Side-chain swaps in a minibinder against a Nudix hydrolase domain

The surface that the binder covers on its target, a Nudix hydrolase domain-containing protein from Gammaproteobacteria, is built from strands, loops and short stretches of helix. It mixes aromatic and aliphatic side chains with charged and polar groups. The binder is a helical miniprotein of 81 residues. All structures and effects described here come from computation, and none has been measured by experiment.

Target sequence: MSPPFDPFERLPRALHPLDQPPSGPGWNHAELADLLPLDVPLRLAAVLVALVQRPAGPRVLLTRRTEALRLHAGQVSFPGGRIEASDTDPVAAALREAQEEVGLASSHSSPLGYLDPFVTITGFHVYPVVATVGDDYQPVVDPSEVAEAFEVPLGFLLDPANVHELEVDWQGRRRRLLEYRYEGHRIWGATAAMLVNFRQRLEQAA

Starting binder sequence: SEEEIKRMRSVYETLLDIVKEYKRSGNRVSPSTKEKLKELLTEDGFDVFDMDWMSDKEIGRILMRLYENSKTALIKAIEAQ

Co-folded model of the target and the binder:
Amino acid sequence: MSPPFDPFERLPRALHPLDQPPSGPGWNHAELADLLPLDVPLRLAAVLVALVQRPAGPRVLLTRRTEALRLHAGQVSFPGGRIEASDTDPVAAALREAQEEVGLASSHSSPLGYLDPFVTITGFHVYPVVATVGDDYQPVVDPSEVAEAFEVPLGFLLDPANVHELEVDWQGRRRRLLEYRYEGHRIWGATAAMLVNFRQRLEQAA
Amino acid sequence: SEEEIKRMRSVYETLLDIVKEYKRSGNRVSPSTKEKLKELLTEDGFDVFDMDWMSDKEIGRILMRLYENSKTALIKAIEAQ
Repeated sequence: MSPPFDPFERLPRALHPLDQPPSGPGWNHAELADLLPLDVPLRLAAVLVALVQRPAGPRVLLTRRTEALRLHAGQVSFPGGRIEASDTDPVAAALREAQEEVGLASSHSSPLGYLDPFVTITGFHVYPVVATVGDDYQPVVDPSEVAEAFEVPLGFLLDPANVHELEVDWQGRRRRLLEYRYEGHRIWGATAAMLVNFRQRLEQAA
Repeated sequence: SEEEIKRMRSVYETLLDIVKEYKRSGNRVSPSTKEKLKELLTEDGFDVFDMDWMSDKEIGRILMRLYENSKTALIKAIEAQ
């Protein structure tokens, strides 16, 4: 499936520059503002939106998390984690976590820029870092954190027909739940929302 | 509506049960407490992939905040009837 445009031609215009990480509130902040802890500042995190340059086209690297109690299959997310004091910027944090979790050496990654920040219900301000990764990358998971690494074609994610929207009610509120399904994987919640943000930014970068 | 209040009460009662366990343990977040909270949030459509990034103290604060919010929301909805 081919996207209606060349995503790599648009990437420079679709991303916040590496030297200007977005500092405003997350694009979903208003939805969550009255649910977040008011007495504790948001904690900073970064995730890596890795575009692995495979022969059939770019693929987005995702993980399925290891679950300690094995009651659920584990949620799908990007590699990532907290930004630590030793990280020089969110790019450094995203690359450090990807190396630990899925064996992606930072020397094999080419960071490009940021998507819009995302805020989680648990109080993280997340910087999604977009990078390209060479075709020679072979995943090596840390099984204590990641049960599986898998890749989804970018063209699949850029097709609006592949994202499904459900309404859920929580505490008297209607919330929109976004979901992709790909080869038995359920990609939903914050991860799906960030992927939809990526598609929207690419669409707007004509 | 009566259906909304029933759902809000169910969320509140689930959080109250988790809080009772948390308080009984001396404000400790056991693996069981963490898993019950994850299950509740995912049933309500919140992705909690980031809970593994959190300390037990941070999880306890979120638990207490969600509990207080659910209580307040339920009371407000009942009073509006």

Each mutant is made from the current lead, the best design so far, and is compared with it. Target residues are always labelled as such, and all others belong to the binder.

With I62->L + N69->Q, both in helix 4, the binder is predicted to rank above the starting design. N69 only grazes the target, whereas Q69, one methylene longer, hydrogen bonds to the backbone of target L35. L62 keeps the contact with target T122 but leaves target P37, and binder R65 gains a hydrogen bond to the backbone of target I121. The new bonds may explain the gain, although the swaps cannot be credited separately. This mutant becomes the current lead.

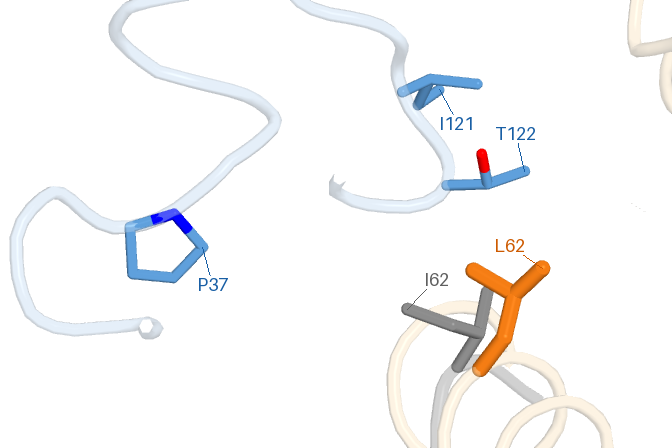
I62->L near target P37, I121 and T122, with the old side chain gray, the new one orange and target residues blue. In every panel, a dashed line is a polar contact in that particular model; the discussion ignores those that don't recur across predictions.

D52->F + M54->L is predicted to leave binding essentially unchanged. In helix 3, position 52 trades its salt bridge with target R65 for packing against the same arginine. In the following loop, L54 keeps methionine's contact with target F124 but touches target R43 instead of target T122. Gains and losses appear to balance, and neither swap is kept.

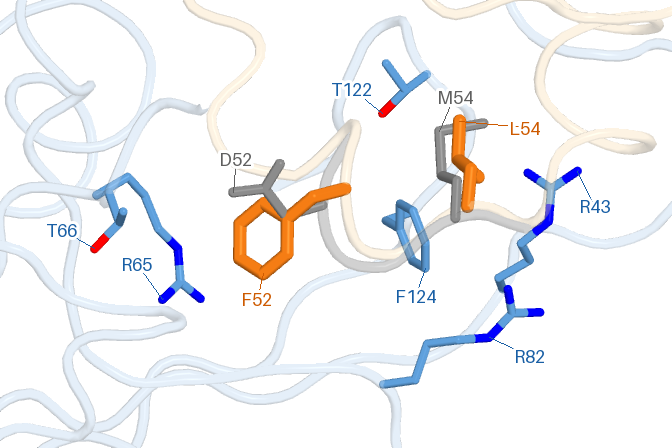
D52->F + M54->L among target R43, R65, T122 and F124.

When the binder carries E35->H + G45->W, its computed affinity falls. H35, in helix 2, loses contact with target L69. W45 spreads over target L166, V168, L177, R186 and W188, but the glycine's backbone hydrogen bond to target R175 disappears. Glycine permits backbone shapes that larger residues resist, so strain in this loop may outweigh the added packing.

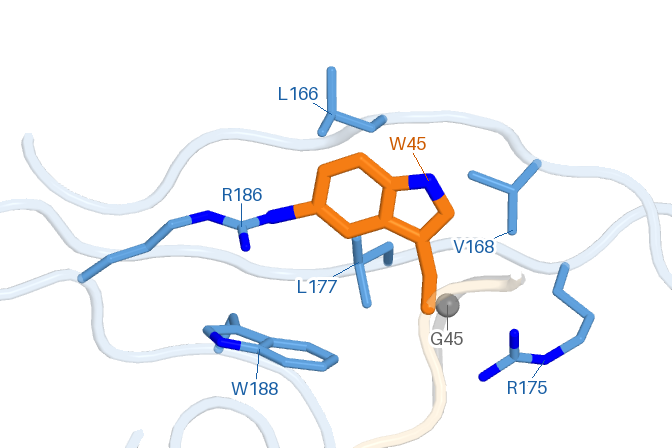
G45->W beside target V168, R175, L177 and W188.

The prediction for R7->L + E35->Q is affinity-neutral. L7 gives up the salt bridge from helix 1 to target D169, while Q35 removes a negative charge close to target E67 and still rests against target L69. Either the loss and the relief cancel, or neither charge matters much.

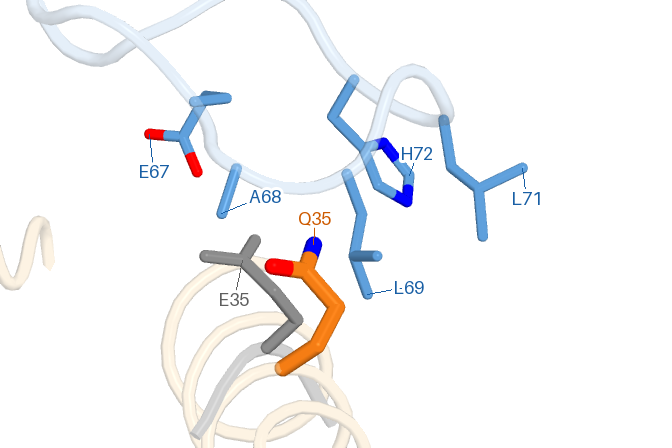
E35->Q near target E67, L69 and H72.

Against the target, E35->I + F49->N is expected to make for an equally good binder. I35 retains the contact with target L69. N49, in helix 3, lies against target Q75 instead of target S77 and preserves the backbone hydrogen bond to that glutamine. That bond needs no aromatic ring, which may explain the tolerance.

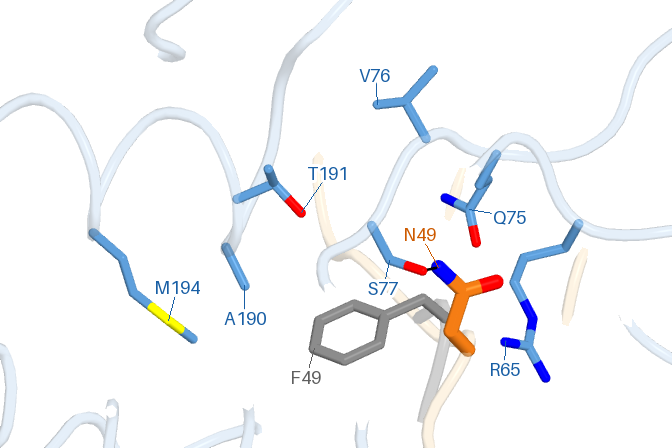
F49->N among target Q75, S77 and A190.

Against the current lead, R7->N + M54->Y loses heavily on predicted affinity. N7 forfeits the salt bridge to target D169. Y54 keeps methionine's partners, adds target R43 and hydrogen bonds to the backbone of target T122 and G123, so the contacts do not explain the drop. Because the same salt bridge is lost without net cost in the L7 mutant, a poor fit of the bulky tyrosine is a reasonable suspicion.

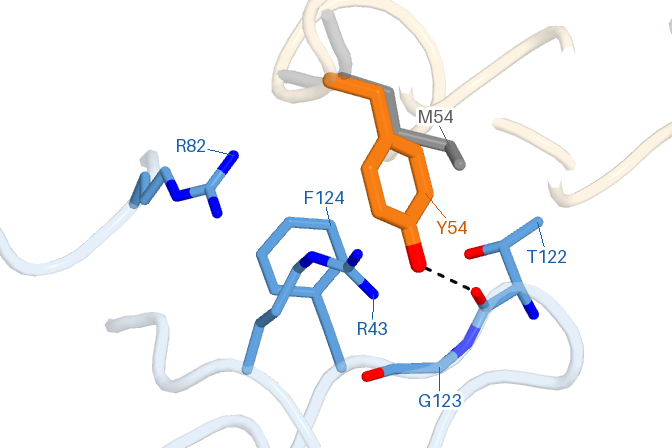
M54->Y beside target R43, T122, G123 and F124.

With E4->Y + M8->N, the binder is predicted to rank alongside the current lead. Y4 reaches target G172, where glutamate has no lasting partner, and N8 touches target Q171 as methionine does. This part of helix 1 seems to be a permissive edge of the interface.

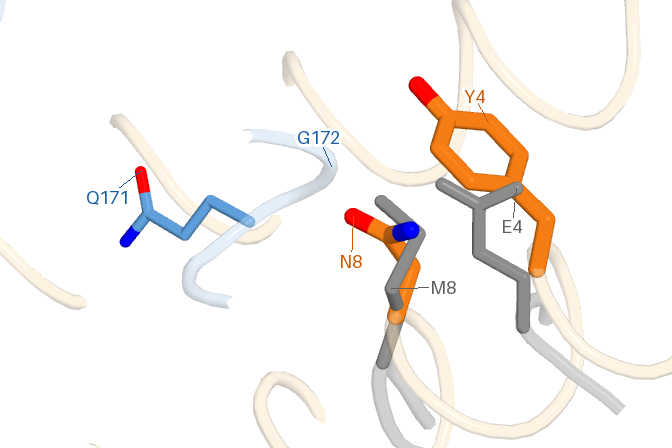
E4->Y + M8->N next to target Q171 and G172.

P31->S + L62->Q is predicted to weaken binding. P31 merely brushes target L69, and S31 has no stable contact. Q62 still meets target T122, but D50 no longer packs against that threonine. A polar amide may suit this spot less well than leucine, though losing proline's rigidity in helix 2 could also contribute.

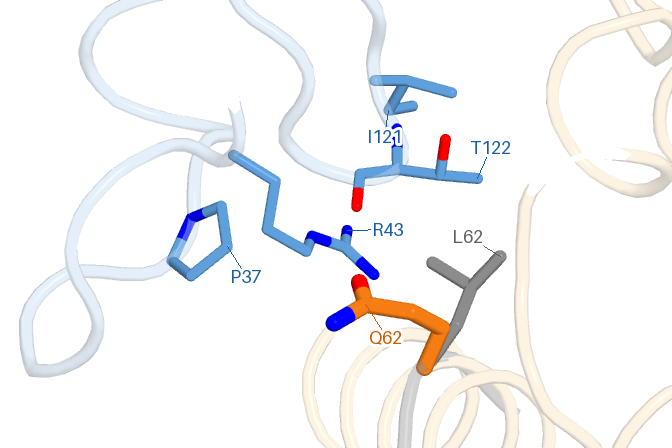
L62->Q near target P37, I121 and T122.

When V48->S + W53->F is introduced, modelled affinity falls. S48 loses the backbone hydrogen bond to target Q75. F53 still lies against target A45, G80, G81 and F124, but it does not reach target V47 and lacks the indole NH that bonds to the backbone of target G80. Either swap could account for the decline.

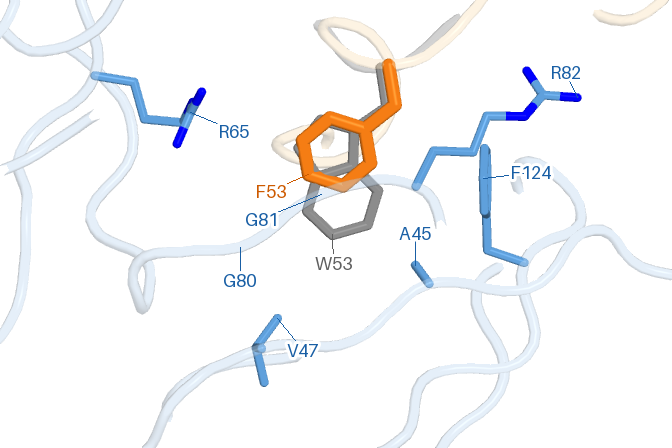
W53->F among target A45, V47, G80 and F124.

P31->L + F46->E is computed to be affinity-reducing. L31 gains contact with target A68 and L69. In the lead, the loop residue F46 nestles among target L35, I121, W170 and R175; E46 packs only against the isoleucine and forms a salt bridge with the arginine, to which G45 loses its backbone bond. A charge pair is probably poor compensation for a well-enclosed ring.

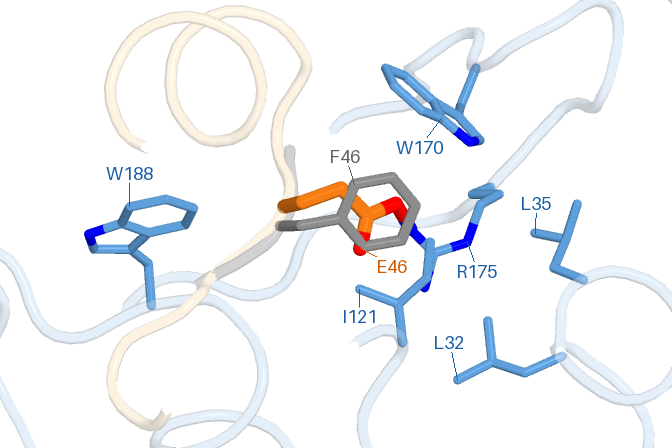
F46->E among target L35, I121, W170 and R175.

F46->Q + F49->Q makes for a worse binder in the prediction. Q46 touches target I121 and W170 and hydrogen bonds to target R175, but it leaves target L35, and G45 again loses its bond. Q49 keeps its backbone bond and adds a hydrogen bond to target S77. Since position 49 accepts an amide in an earlier mutant, the loss of F46 is the likelier cause.

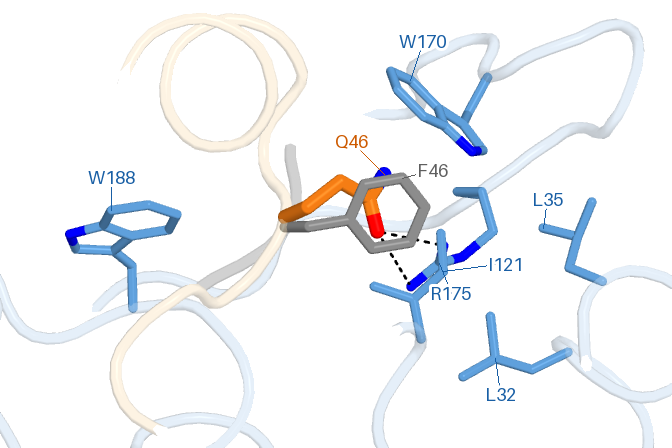
F46->Q among target L35, I121, W170 and R175.

Against the current lead, M8->A + T42->I ties on predicted affinity. A8 no longer reaches target Q171. I42, in helix 2, cannot make threonine's hydrogen bond to target Q75, but it packs against that residue and stays on target W188. Nonpolar contact appears to be an adequate substitute here.

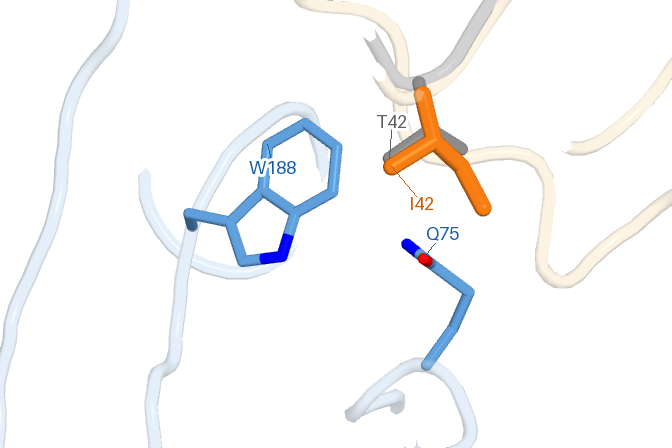
T42->I beside target Q75 and W188.

With T42->L + R65->L, the binder is expected to rank level with the current lead. L42 exchanges the same hydrogen bond for contact with target H72 and Q75, while keeping target W188. L65 loses the arginine's bonds to the backbone of target L35 and I121 and scarcely reaches target P37. Those bonds seem dispensable, unless the packing of L42 masks their loss.

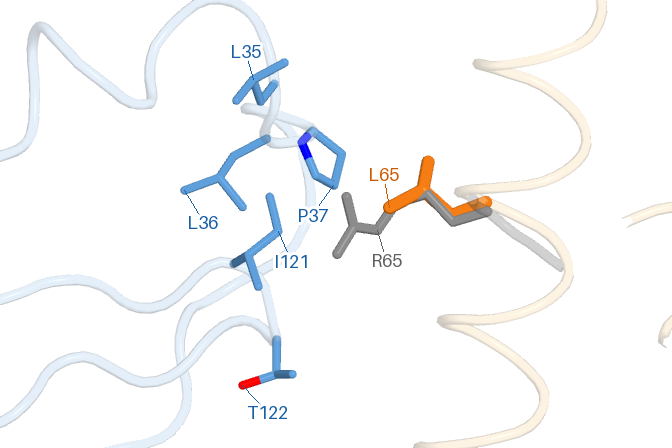
Binder R65->L near target L35, P37 and I121.

E4->R + E58->D is predicted to leave binding much as it is. R4 gains a salt bridge to target D169, and the shorter D58, in helix 4, keeps glutamate's bridges to target R43 and R82. Elsewhere, D52 loses its bridge to target R65. Either acid appears to serve at position 58, and the current lead stands.

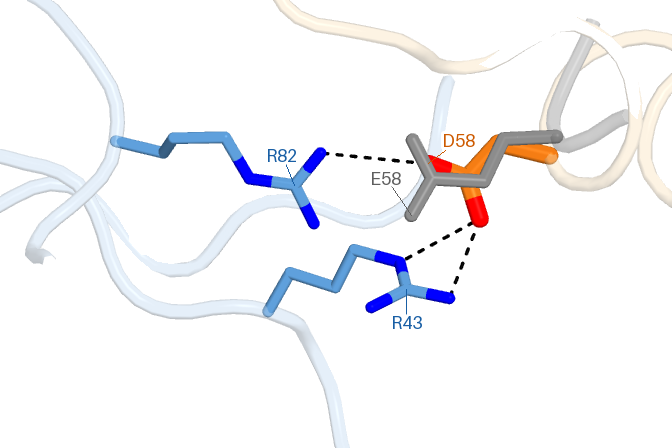
E58->D beside target R43 and R82.

When the binder is modified by D44->T + M54->D, its predicted affinity falls sharply. T44, like aspartate, rests on target W170 and makes a backbone hydrogen bond to target R175. D54 abandons target T122 and F124 for a salt bridge with target R82, and the whole binder shifts on the target. Replacing hydrophobic packing with a charge is the more plausible source of the damage.

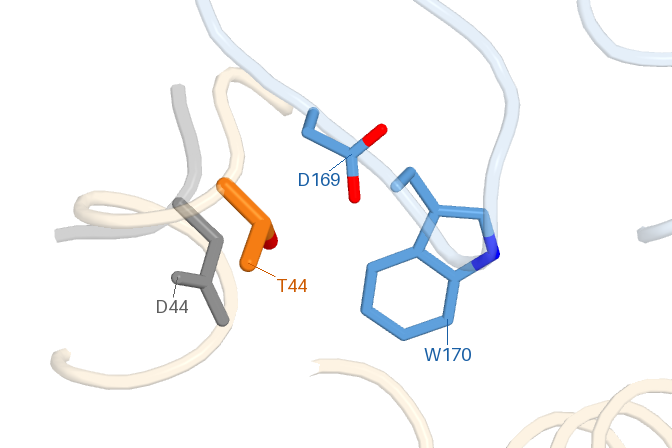
D44->T next to target D169 and W170.

The prediction for D44->N + D47->S is affinity-enhancing. N44 preserves the contacts with target W170 and R175. Where D47 lies against target W188 and G189, the smaller S47 hydrogen bonds to the backbone of target A190. Nearby, F49 gains contact with target R65 and M51 with target T122, although W53 loses target V47 and its bond to target G80. Carboxylates are costly to strip of water, so neutral replacements may sit more easily beside the target's tryptophans. Both swaps are carried into the current lead, their separate contributions unknown.

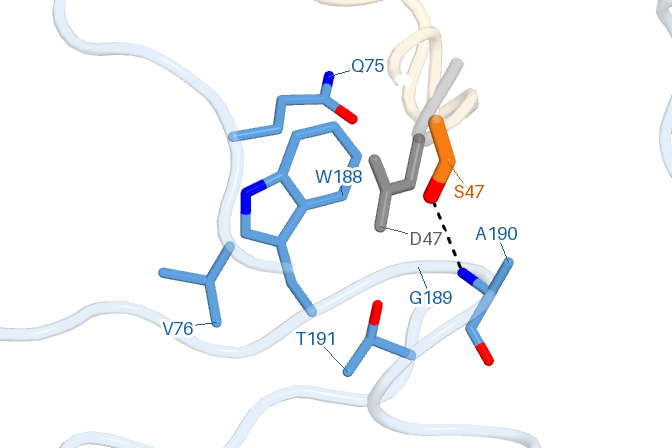
D47->S among target Q75, W188, G189 and A190.

Against the target, L41->H + D50->H is predicted to make for a far worse binder. L41 only skims target W170, and H41 settles against target W188. D50, in helix 3, hydrogen bonds to target T120 and T122 and packs against target F124, whereas H50 makes only glancing contacts. N44 and F46 also lose their hold on target R175. The larger imidazole probably cannot reproduce the carboxylate's bonds to the threonines, though H41 may share responsibility. Neither swap is kept.

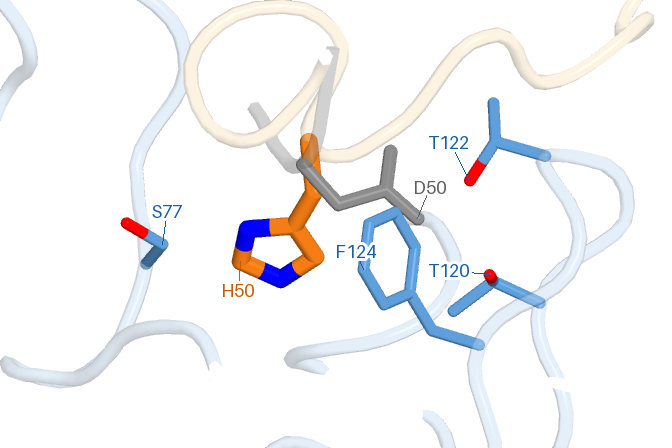
D50->H near target S77, T120, T122 and F124.

The best design overall carries D44->N + D47->S + I62->L + N69->Q. It is predicted to bind far better than the starting design, and its interface is modelled with confidence.

Final binder sequence: SEEEIKRMRSVYETLLDIVKEYKRSGNRVSPSTKEKLKELLTENGFSVFDMDWMSDKEIGRLLMRLYEQSKTALIKAIEAQ

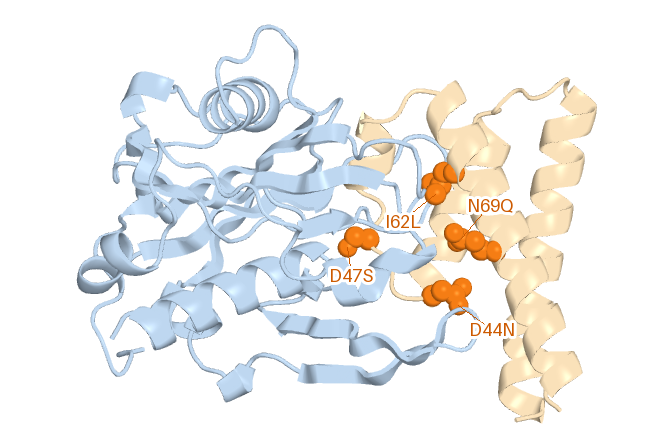
The final complex, with the target pale blue, the binder pale orange and the side chains that differ from the start as orange spheres.

The predictions favor a binder anchored by the stretch from position 44 to 54, although paired swaps make every single-residue preference an inference. They favor an aromatic F46 against target I121, W170 and R175, a compact D50 accepting hydrogen bonds from target T120 and T122, and methionine or leucine at 54 against target F124. G45, V48 and the large ring of W53 are best retained, and neutral, polar N44 and S47 are together preferred to aspartates. In helix 4, the favored residues are an acid at 58 facing target R43 and R82, leucine at 62 on target T122, and glutamine at 69 reaching the backbone of target L35.

Positions 4, 8, 42, 49, 52 and 65 appear more permissive. The changes to avoid are those found in mutants with weaker predicted binding: tryptophan at 45, polar side chains at 46 or 62, histidine at 50, and tyrosine or aspartate at 54. On this target, an added salt bridge or hydrogen bond is not expected to repay the loss of well-fitted hydrophobic packing.